# Minibinder design against an archaeal N-acetyltransferase domain-containing protein

Target sequence: MKIRRATMEDFEKLKEIKILSKNEEIKYSNTLNPISENKEIYYFYLKKDLTYKNRGVFIALDDNKVIGIILAQYFKPLVISKYSKKGYISNLYILKSHRRKKIGVKLAEHALKWLKKNNVGHVNLEIHVDNKAALKLYNKLGFKDYTVKLAKEI

Starting binder sequence: MTKEEIDEVAEKAFEKILELISKYGKYLSDESLEEMFDEFFDEFLDEFLEKNGSIKDAEEFFDLILERKKKYFQ

Backbone model:
């Protein structure tokens, strides 16, 4: 099992896991209607994430098969000191067949090292309350509750 | 949009991004300027998508700016 940063050379082989990741995310975030079946938007977002210098797509490979993916990105706020960067981690997904093998922890650690290498000192992420596996994973990595988003249907 | 309309909008966006990084990135390294470019690039792309709604057109817009960016930071 190998972990590395993906590039556009990986684009075609990442399409499947990108859709799988999004389908699982939709189940947490949208209970009224399925998100559009237009795969083109998700492929375009993958292209952006593979292209921007301030974004890193990291993949886990098992015999050239992509079995896991995570996105890390950082920003430099325009009105804050140029030495202050904020980081975000999102879109952690492991193929169901390869779960419970600490692949998610290894991907998250790789993303955090990359962010630290790029002088990011503060990293945020958002997890749906029902995603207990992700919450447990990131708690073990030292993440603490930061903010709470509340929603009400009216 | 026609390809010619997208090319014109992309050229204007590219020039505006260069103006912004010149204004706010005066003393930054080339690496930091490229990071700043991409932050603005994504903002202009979001604006394009909001106004036009076509993923195909947005991808053309993206590719045209990316091509110019690569020549600039070469």
């Amino acid at each position: 099992m190998k972990i590395r940063r993906a590039t556009m050379e990986d684009f075609e082989k990442l399409k499947e896991i990108k859709i799988l990741s999004k389908n699982e995310e939709i189940k947490y975030s949208n209970t009224l209607n399925p998100i559009s079946e237009n795969k083109e938007i998700y492929y375009f977002y993958l292209k952006k994430d593979l292209t921007y210098k301030n974004r890193g797509v990291f993949i886990a490979l098992d015999d050239n098969k992509v079995i896991g993916i995570i996105l890390a990105q950082y920003f430099k706020p325009l009105v804050i000191s140029k030495y202050s960067k904020k980081g975000y981690i999102s879109n952690l997904y492991i193929l169901k067949s390869h779960r419970r093998k600490k692949i998610g922890v290894k991907l998250a650690e790789h993303a955090l090292k990359w962010l630290k290498k790029n002088n990011v000192g503060h990293v945020n992420l958002e997890i749906h309350v029902d995603n207990k596996a992700a919450l447990k994973l990131y708690n073990k990595l030292g993440f603490k509750d930061y903010t709470v988003k509340l929603a009400k249907e009216i | 949009m026609t390809k010619e309309e997208i090319d014109e909008v992309a050229e204007k966006a590219f020039e505006k991004i260069l103006e912004l990084i010149s204004k706010y990135g005066k003393y930054l390294s080339d690496e930091s300027l490229e990071e700043m470019f991409d932050e603005f690039f994504d903002e202009f792309l979001d604006e394009f998508l909001e106004k036009n709604g076509s993923i195909k057109d947005a991808e053309e817009f993206f590719d045209l700016i990316l091509e110019r960016k690569k020549k600039y930071f070469q």

All structures and binding outcomes described here come from computation, and none has been measured in an experiment.

## The edge near target Lys76 and Leu78

The first mutant changes Leu28 to Ala in a binder loop, and the modelled interaction stays about the same. Leucine only grazes the target's Lys76, and alanine makes no lasting contact, so this side chain seems to contribute little. The starting design remains the baseline, the best design so far against which each mutant is compared.

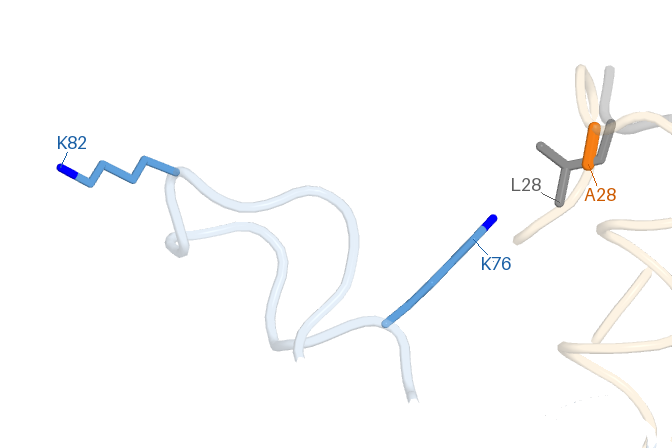
Leu28 to Ala near target Lys76 and Lys82, with the old side chain in gray, the new one in orange and target residues in blue. In every panel, a dashed line is a polar contact in that particular model; the discussion ignores those that don't recur across predictions.

Phe40 to Glu, in binder helix 2, also leaves the modelled interaction essentially unchanged. The phenylalanine ring rests against the target's Leu78, while glutamate finds no steady partner. That hydrophobic contact appears dispensable, and the baseline keeps Phe40.

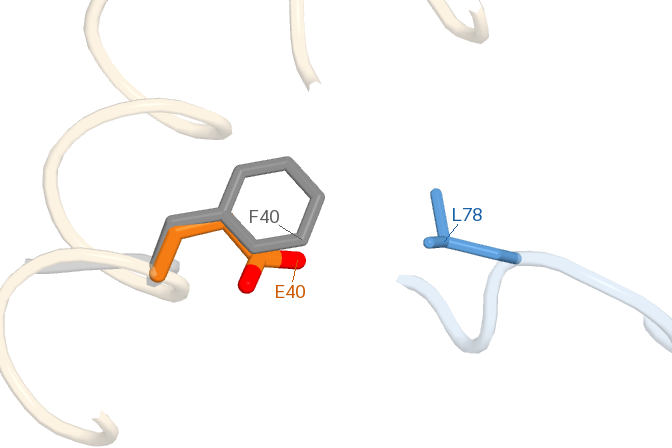
Phe40 to Glu beside target Leu78.

## The face around target Phe44 and Tyr52

With Asp42 to Glu in helix 2, plus Ile55 to Leu and Glu59 to Asp in helix 3, the modelled interaction gets weaker. Binder Asp42 forms salt bridges with target Lys48 and Arg55 and a hydrogen bond with Tyr52. The longer glutamate keeps the bridges and still touches the tyrosine, but loses the hydrogen bond.

Binder Leu55 retains contact with target Ile41 and Phe44 and adds Glu40, while Asp59 meets Phe44 and Lys47 as the glutamate did. Elsewhere, binder Phe62 slips off Phe44. Either loss could matter, but no single substitution can be blamed, and none is kept.

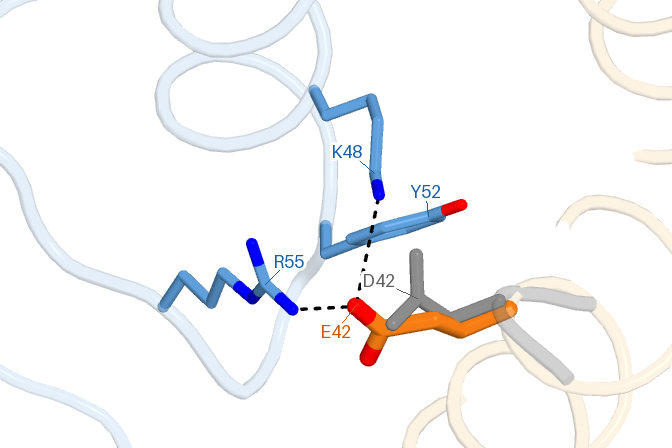
Asp42 to Glu with target Lys48, Tyr52 and Arg55.

Phe62 to Leu, in helix 3, makes the modelled interaction much weaker. The binder's ring lies among target Phe44, Lys47, Lys48, Thr51 and Tyr52, where a broad, flat group can meet both aromatic rings and the carbon stems of lysines. Leucine reaches only Phe44 and Lys47. Binder Leu49 gains contact with Phe44, but Asp42 loses its hydrogen bond to Tyr52. Hydrophobicity alone is apparently not enough here, and Phe62 stays.

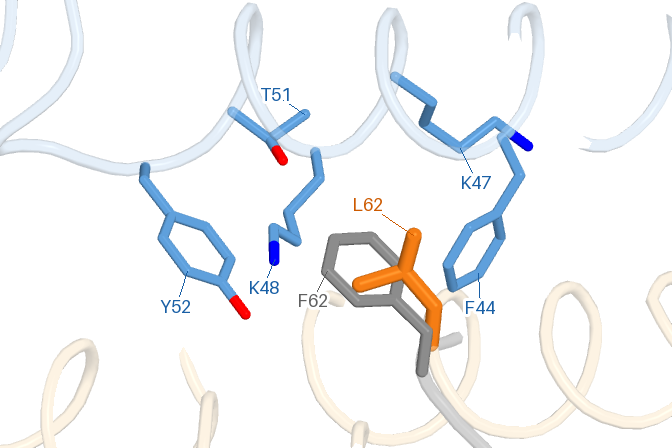
Phe62 to Leu among target Phe44, Lys47, Lys48, Thr51 and Tyr52.

The next mutant combines Glu35 to Lys, Phe41 to Tyr and Leu45 to Glu, all in helix 2, and the modelled interaction weakens sharply. No reliable bound arrangement emerges, so only the old contacts are known. Binder Glu35 touches target Lys53, hydrogen bonds to Tyr74 and pairs with Lys85. Binder Phe41 lies against Tyr52, and Leu45 against Phe44 and Lys48. A positive charge among lysines, or a carboxylate beside an aromatic ring, could plausibly be costly, but the effects cannot be separated. The baseline stands.

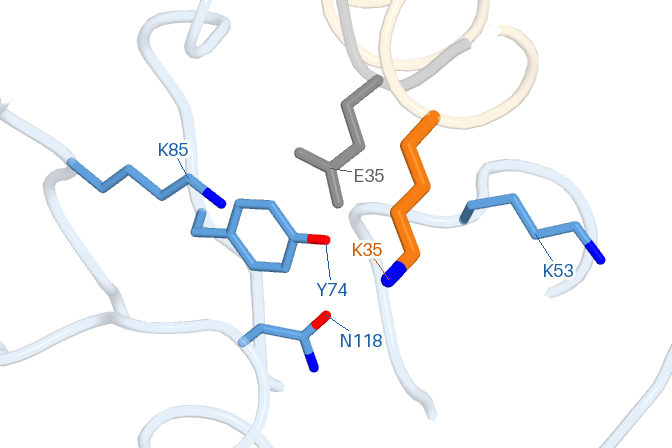
Glu35 to Lys near target Lys53, Tyr74, Lys85 and Asn118.

For Ala58 to Met, in helix 3, the result is a far weaker modelled interaction. Both side chains touch the target's Phe44, so the contacts do not explain the drop. One possibility is that the helix sits too close to the ring to accommodate a long side chain. Alanine is retained.

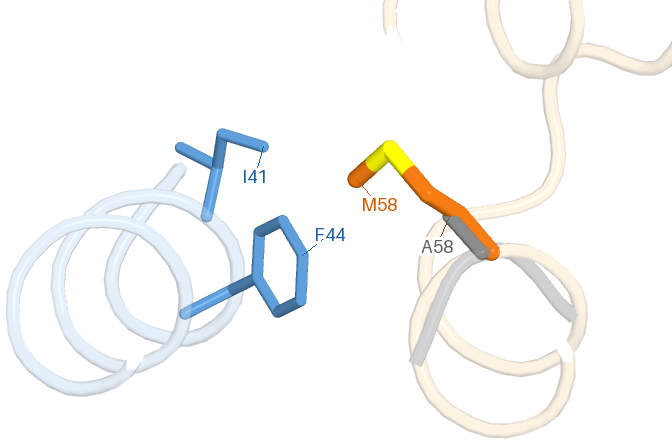
Ala58 to Met beside target Ile41 and Phe44.

Glu34 to Gln and Phe41 to Met in helix 2, together with Glu59 to Asp in helix 3, make the modelled interaction stronger. Binder Gln34 stays against target Lys53 despite losing its charge, and the flexible Met41 takes over the ring's contact with Tyr52. Asp59 keeps the salt bridge to Lys47 but, in this model, does not touch Phe44.

Elsewhere, binder Leu66 gains contact with target Lys47, while Glu31 leaves Lys53, Glu35 loses its bridge to Lys85 and Glu39 leaves Phe75. These shifts offer no clear reason for the gain. Glu59 to Asp also appears in the earlier, weaker combination, so the credit belongs to the set as a whole. All three substitutions enter the baseline.

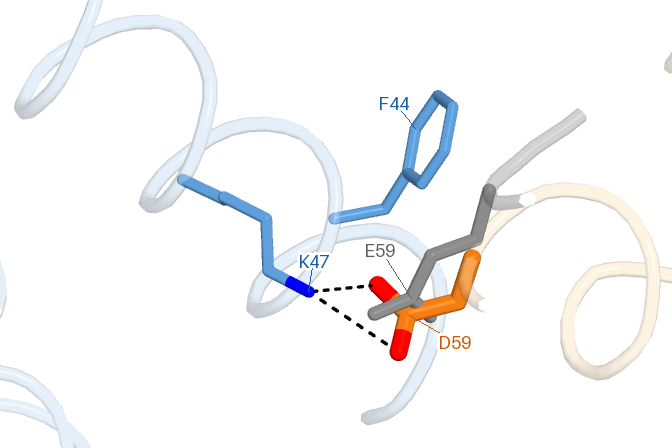
Glu59 to Asp with target Phe44 and Lys47.

On this new baseline, Leu45 to Val in helix 2 strengthens the modelled interaction further. Valine touches the target's Phe44 just as leucine does, and the differences lie elsewhere. Binder Glu35 recovers its bridge to Lys85, and Glu39 meets Phe75 and hydrogen bonds to the backbone of Lys76, although Leu66 loses Lys47. The shorter side chain may let helix 2 settle more closely along the target. Val45 is carried forward.

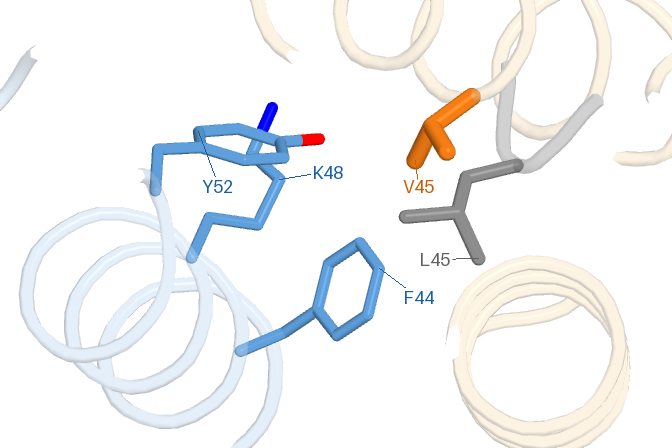
Leu45 to Val near target Phe44, Lys48 and Tyr52.

The modelled interaction becomes much weaker with Phe62 to Ala in helix 3. A methyl group cannot span the surface from target Phe44 to Tyr52, and the binder can no longer be placed with confidence. Together with the leucine result, this suggests that the ring anchors the interface. The baseline keeps it.

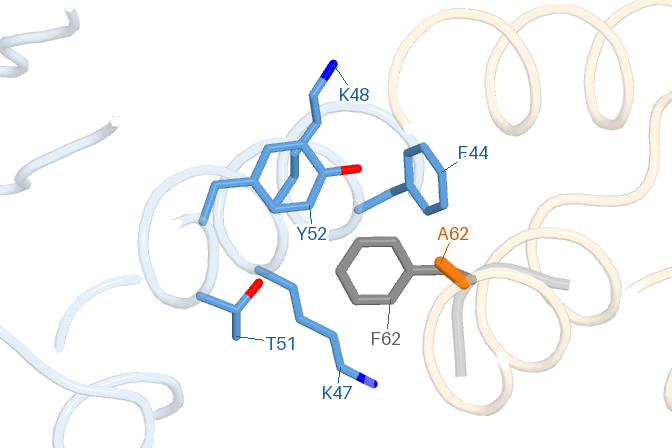
Phe62 to Ala among target Phe44, Lys47, Lys48, Thr51 and Tyr52.

## Target Tyr74 and the lysines along the interface

Glu35 to Asn, in helix 2, weakens the modelled interaction. Asparagine still touches and hydrogen bonds to the target's Tyr74, but this shorter, neutral side chain loses both the contact with Lys53 and the bridge to Lys85. Binder Leu49 also comes away from Phe44. The hydrogen bond alone does not seem sufficient, and Glu35 remains.

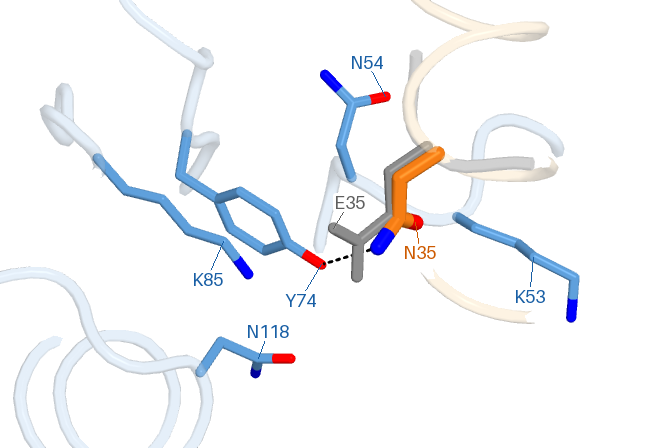
Glu35 to Asn with target Lys53, Asn54, Tyr74, Lys85 and Asn118.

When Val45 to Phe and Asp46 to Arg in helix 2 are joined by Asp63 to Ala in helix 3, the modelled interaction is far weaker. The prediction settles on no trustworthy complex. In the baseline, binder Val45 touches target Phe44, Asp46 pairs with Lys48, and Asp63 pairs with Lys47. The mutant removes both acids, puts a positive charge near Lys48 and adds bulk where a smaller residue was favored. Any of these could contribute, and all are discarded.

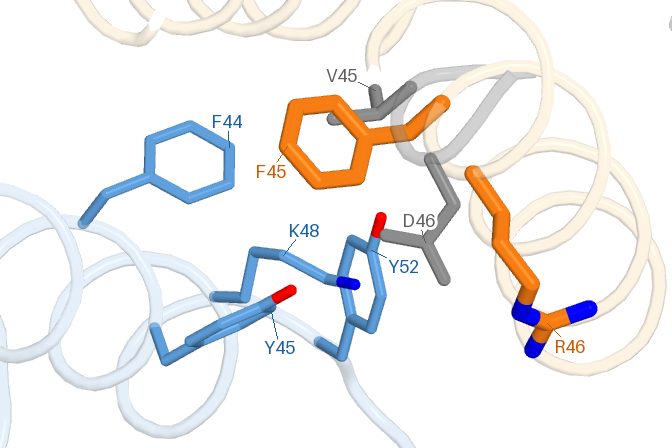
Val45 to Phe and Asp46 to Arg near target Phe44, Tyr45, Lys48 and Tyr52.

Another mutant carries Leu28 to Phe in the loop, Met41 to Arg in helix 2 and Ile55 to Ala in helix 3, and its modelled interaction is greatly weakened. Its position on the target is too uncertain to read new contacts. Binder Leu28 only brushes target Lys76, but Met41 lies against Tyr52, and Ile55 covers Glu40, Ile41 and Phe44. Adding positive charge near a basic surface and trimming a hydrophobic contact are plausible causes, though neither is tested alone. The baseline is unchanged.

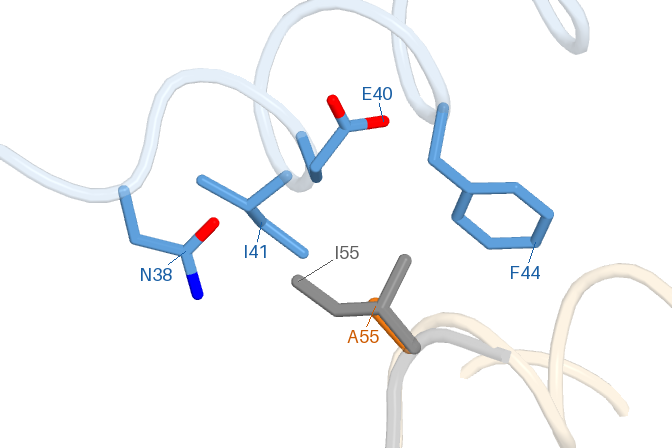
Ile55 to Ala, with the mutant overlaid on the baseline's pose, near target Asn38, Glu40, Ile41 and Phe44.

Glu35 to Pro, in helix 2, leaves the modelled interaction about level with the baseline. Proline gives up the hydrogen bond to target Tyr74 and the bridge to Lys85, yet its ring nestles against Lys53, Asn54 and Tyr74. A negative charge is therefore not required here in the model. Glutamate and proline both touch Lys53 and asparagine does not, which hints that close fit matters more. With no gain, Glu35 stays.

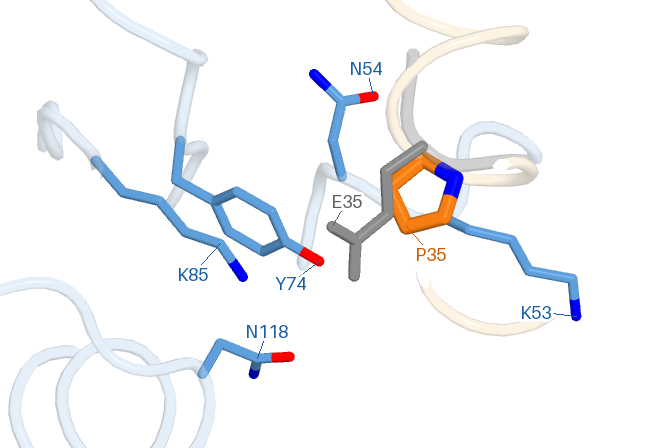
Glu35 to Pro with target Lys53, Asn54, Tyr74, Lys85 and Asn118.

## Target Tyr52, Lys47 and their neighbors

Glu39 to Val, Asp42 to Glu and Leu49 to Met, all in helix 2, together produce a much weaker modelled interaction. Binder Val39 loses target Phe75 and the hydrogen bond to the Lys76 backbone, and merely skims Asn54. Glu42 still touches Tyr52 and pairs with Arg55, but loses the Lys48 bridge and the Tyr52 hydrogen bond. Met49 meets Ile41 in place of Phe44.

Both mutants containing Glu42 lack that Tyr52 hydrogen bond, suggesting that aspartate has the better length, although both carry other substitutions. This set is not adopted.

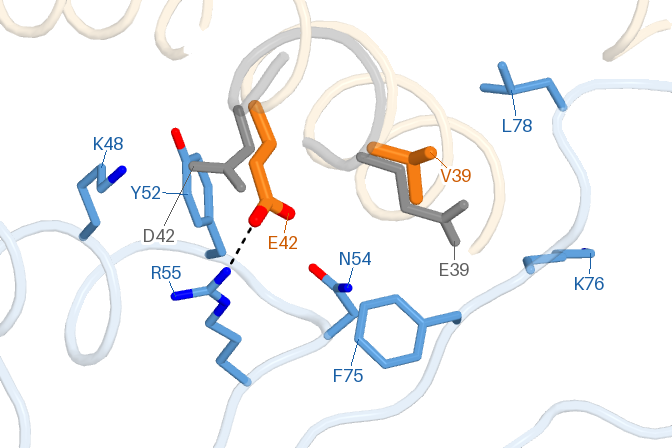
Asp42 to Glu and Glu39 to Val with target Lys48, Tyr52, Asn54, Arg55, Phe75, Lys76 and Leu78.

Combining Gln34 to Met and Leu49 to Met in helix 2 with Phe62 to Val in helix 3 weakens the modelled interaction severely. No dependable binding geometry is found. In the baseline, binder Gln34 touches target Lys53, Leu49 touches Phe44, and Phe62 spans the patch from Phe44 to Tyr52. Loss of the ring is the likeliest cause, given the single substitutions at position 62, but the methionines may contribute. None is carried forward.

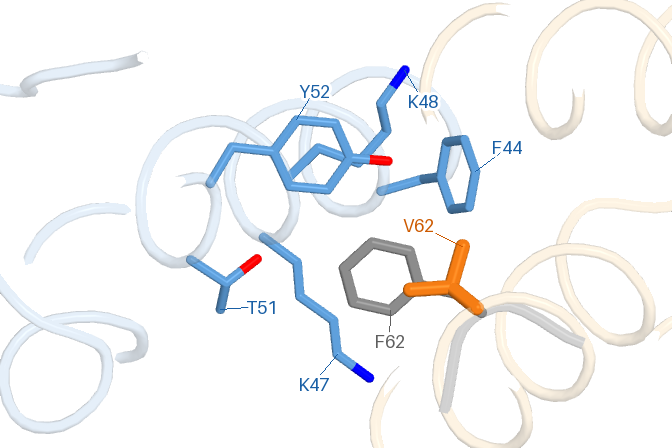
Phe62 to Val among target Phe44, Lys47, Lys48, Thr51 and Tyr52.

With Asp63 to Tyr in helix 3, the modelled interaction gets weaker. Aspartate forms a salt bridge with the target's Lys47, whereas the neutral tyrosine holds no stable contact. Binder Leu28 moves closer against Lys76, apparently without making up the loss. The charge pair seems to be useful, and Asp63 is kept.

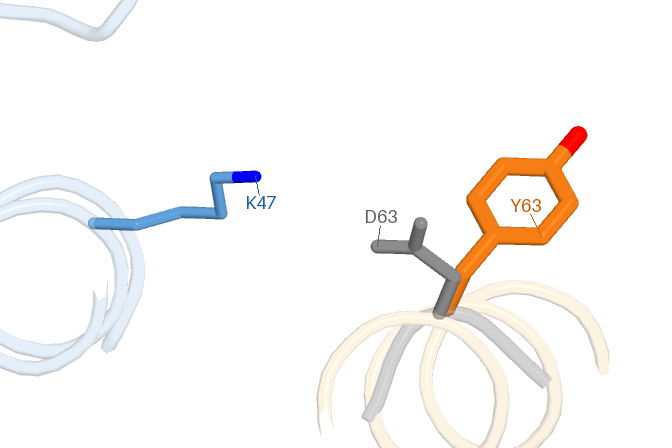
Asp63 to Tyr beside target Lys47.

Asp38 to Phe, in helix 2, gives a weaker modelled interaction. The binder's aspartate lies against target Tyr52 and accepts a hydrogen bond from the backbone of Lys53. Phenylalanine touches both residues but cannot make that bond. A ring probably compensates poorly for leaving the backbone without its polar partner, and Asp38 stays.

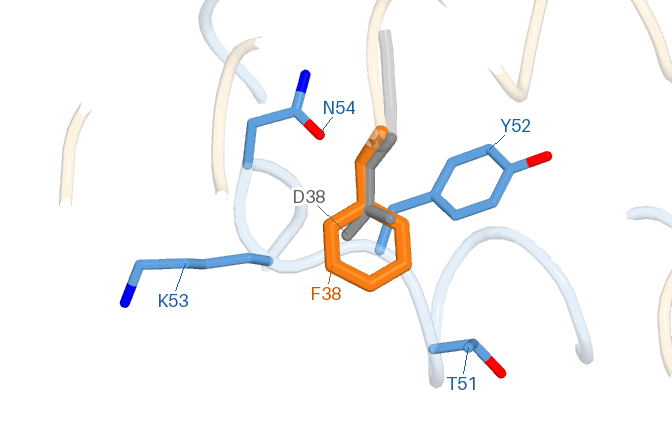
Asp38 to Phe near target Thr51, Tyr52, Lys53 and Asn54.

## The whole interface

The best design overall carries Glu34 to Gln, Phe41 to Met, Leu45 to Val and Glu59 to Asp. Its modelled interaction is far stronger than that of the starting design, and its interface is predicted with confidence.

Final binder sequence: MTKEEIDEVAEKAFEKILELISKYGKYLSDESLQEMFDEFMDEFVDEFLEKNGSIKDADEFFDLILERKKKYFQ

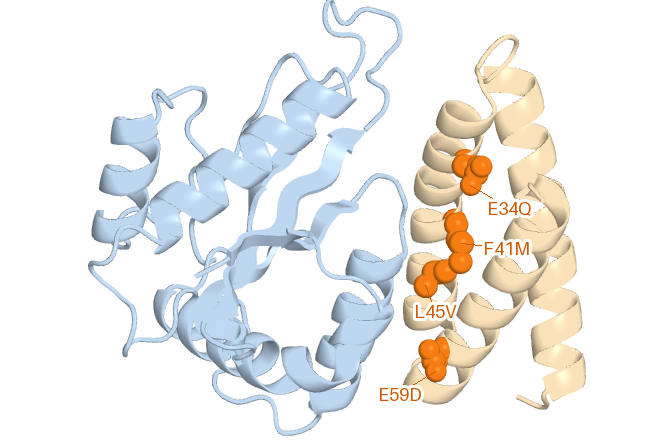
The final complex, with the target in pale blue, the binder in pale orange and the side chains that differ from the start as orange spheres.

## What the target wants from a binder

The predictions favor a closely fitted hydrophobic center around target Phe44 and Tyr52. Binder position 62 needs a broad ring such as phenylalanine, since every smaller replacement is modelled as much weaker. Beside Phe44, compact side chains are preferred: alanine over methionine at 58, and valine over leucine at 45. Binder Met41, Leu49 and Ile55 complete this surface, though their individual contributions are untested.

Around that center, the predictions favor acids facing the target's basic residues and loop backbone. Single substitutions support binder Asp63 against Lys47 and Asp38 at the Lys53 backbone. Binder Asp42 links Lys48, Arg55 and Tyr52, while Glu39 meets the Lys76 backbone, Asp46 meets Lys48 and Asp59 meets Lys47, but the evidence for these comes only from contacts and combined substitutions. Position 35 accepts glutamate or proline better than asparagine. Position 28 tolerates alanine, and position 40 tolerates glutamate.

The predictions argue against shrinking Phe62, enlarging Ala58, or trading Asp38 or Asp63 for an aromatic residue. New lysines or arginines on the binding face also look risky, as every mutant that introduces one has a far weaker modelled interaction, though always alongside other substitutions.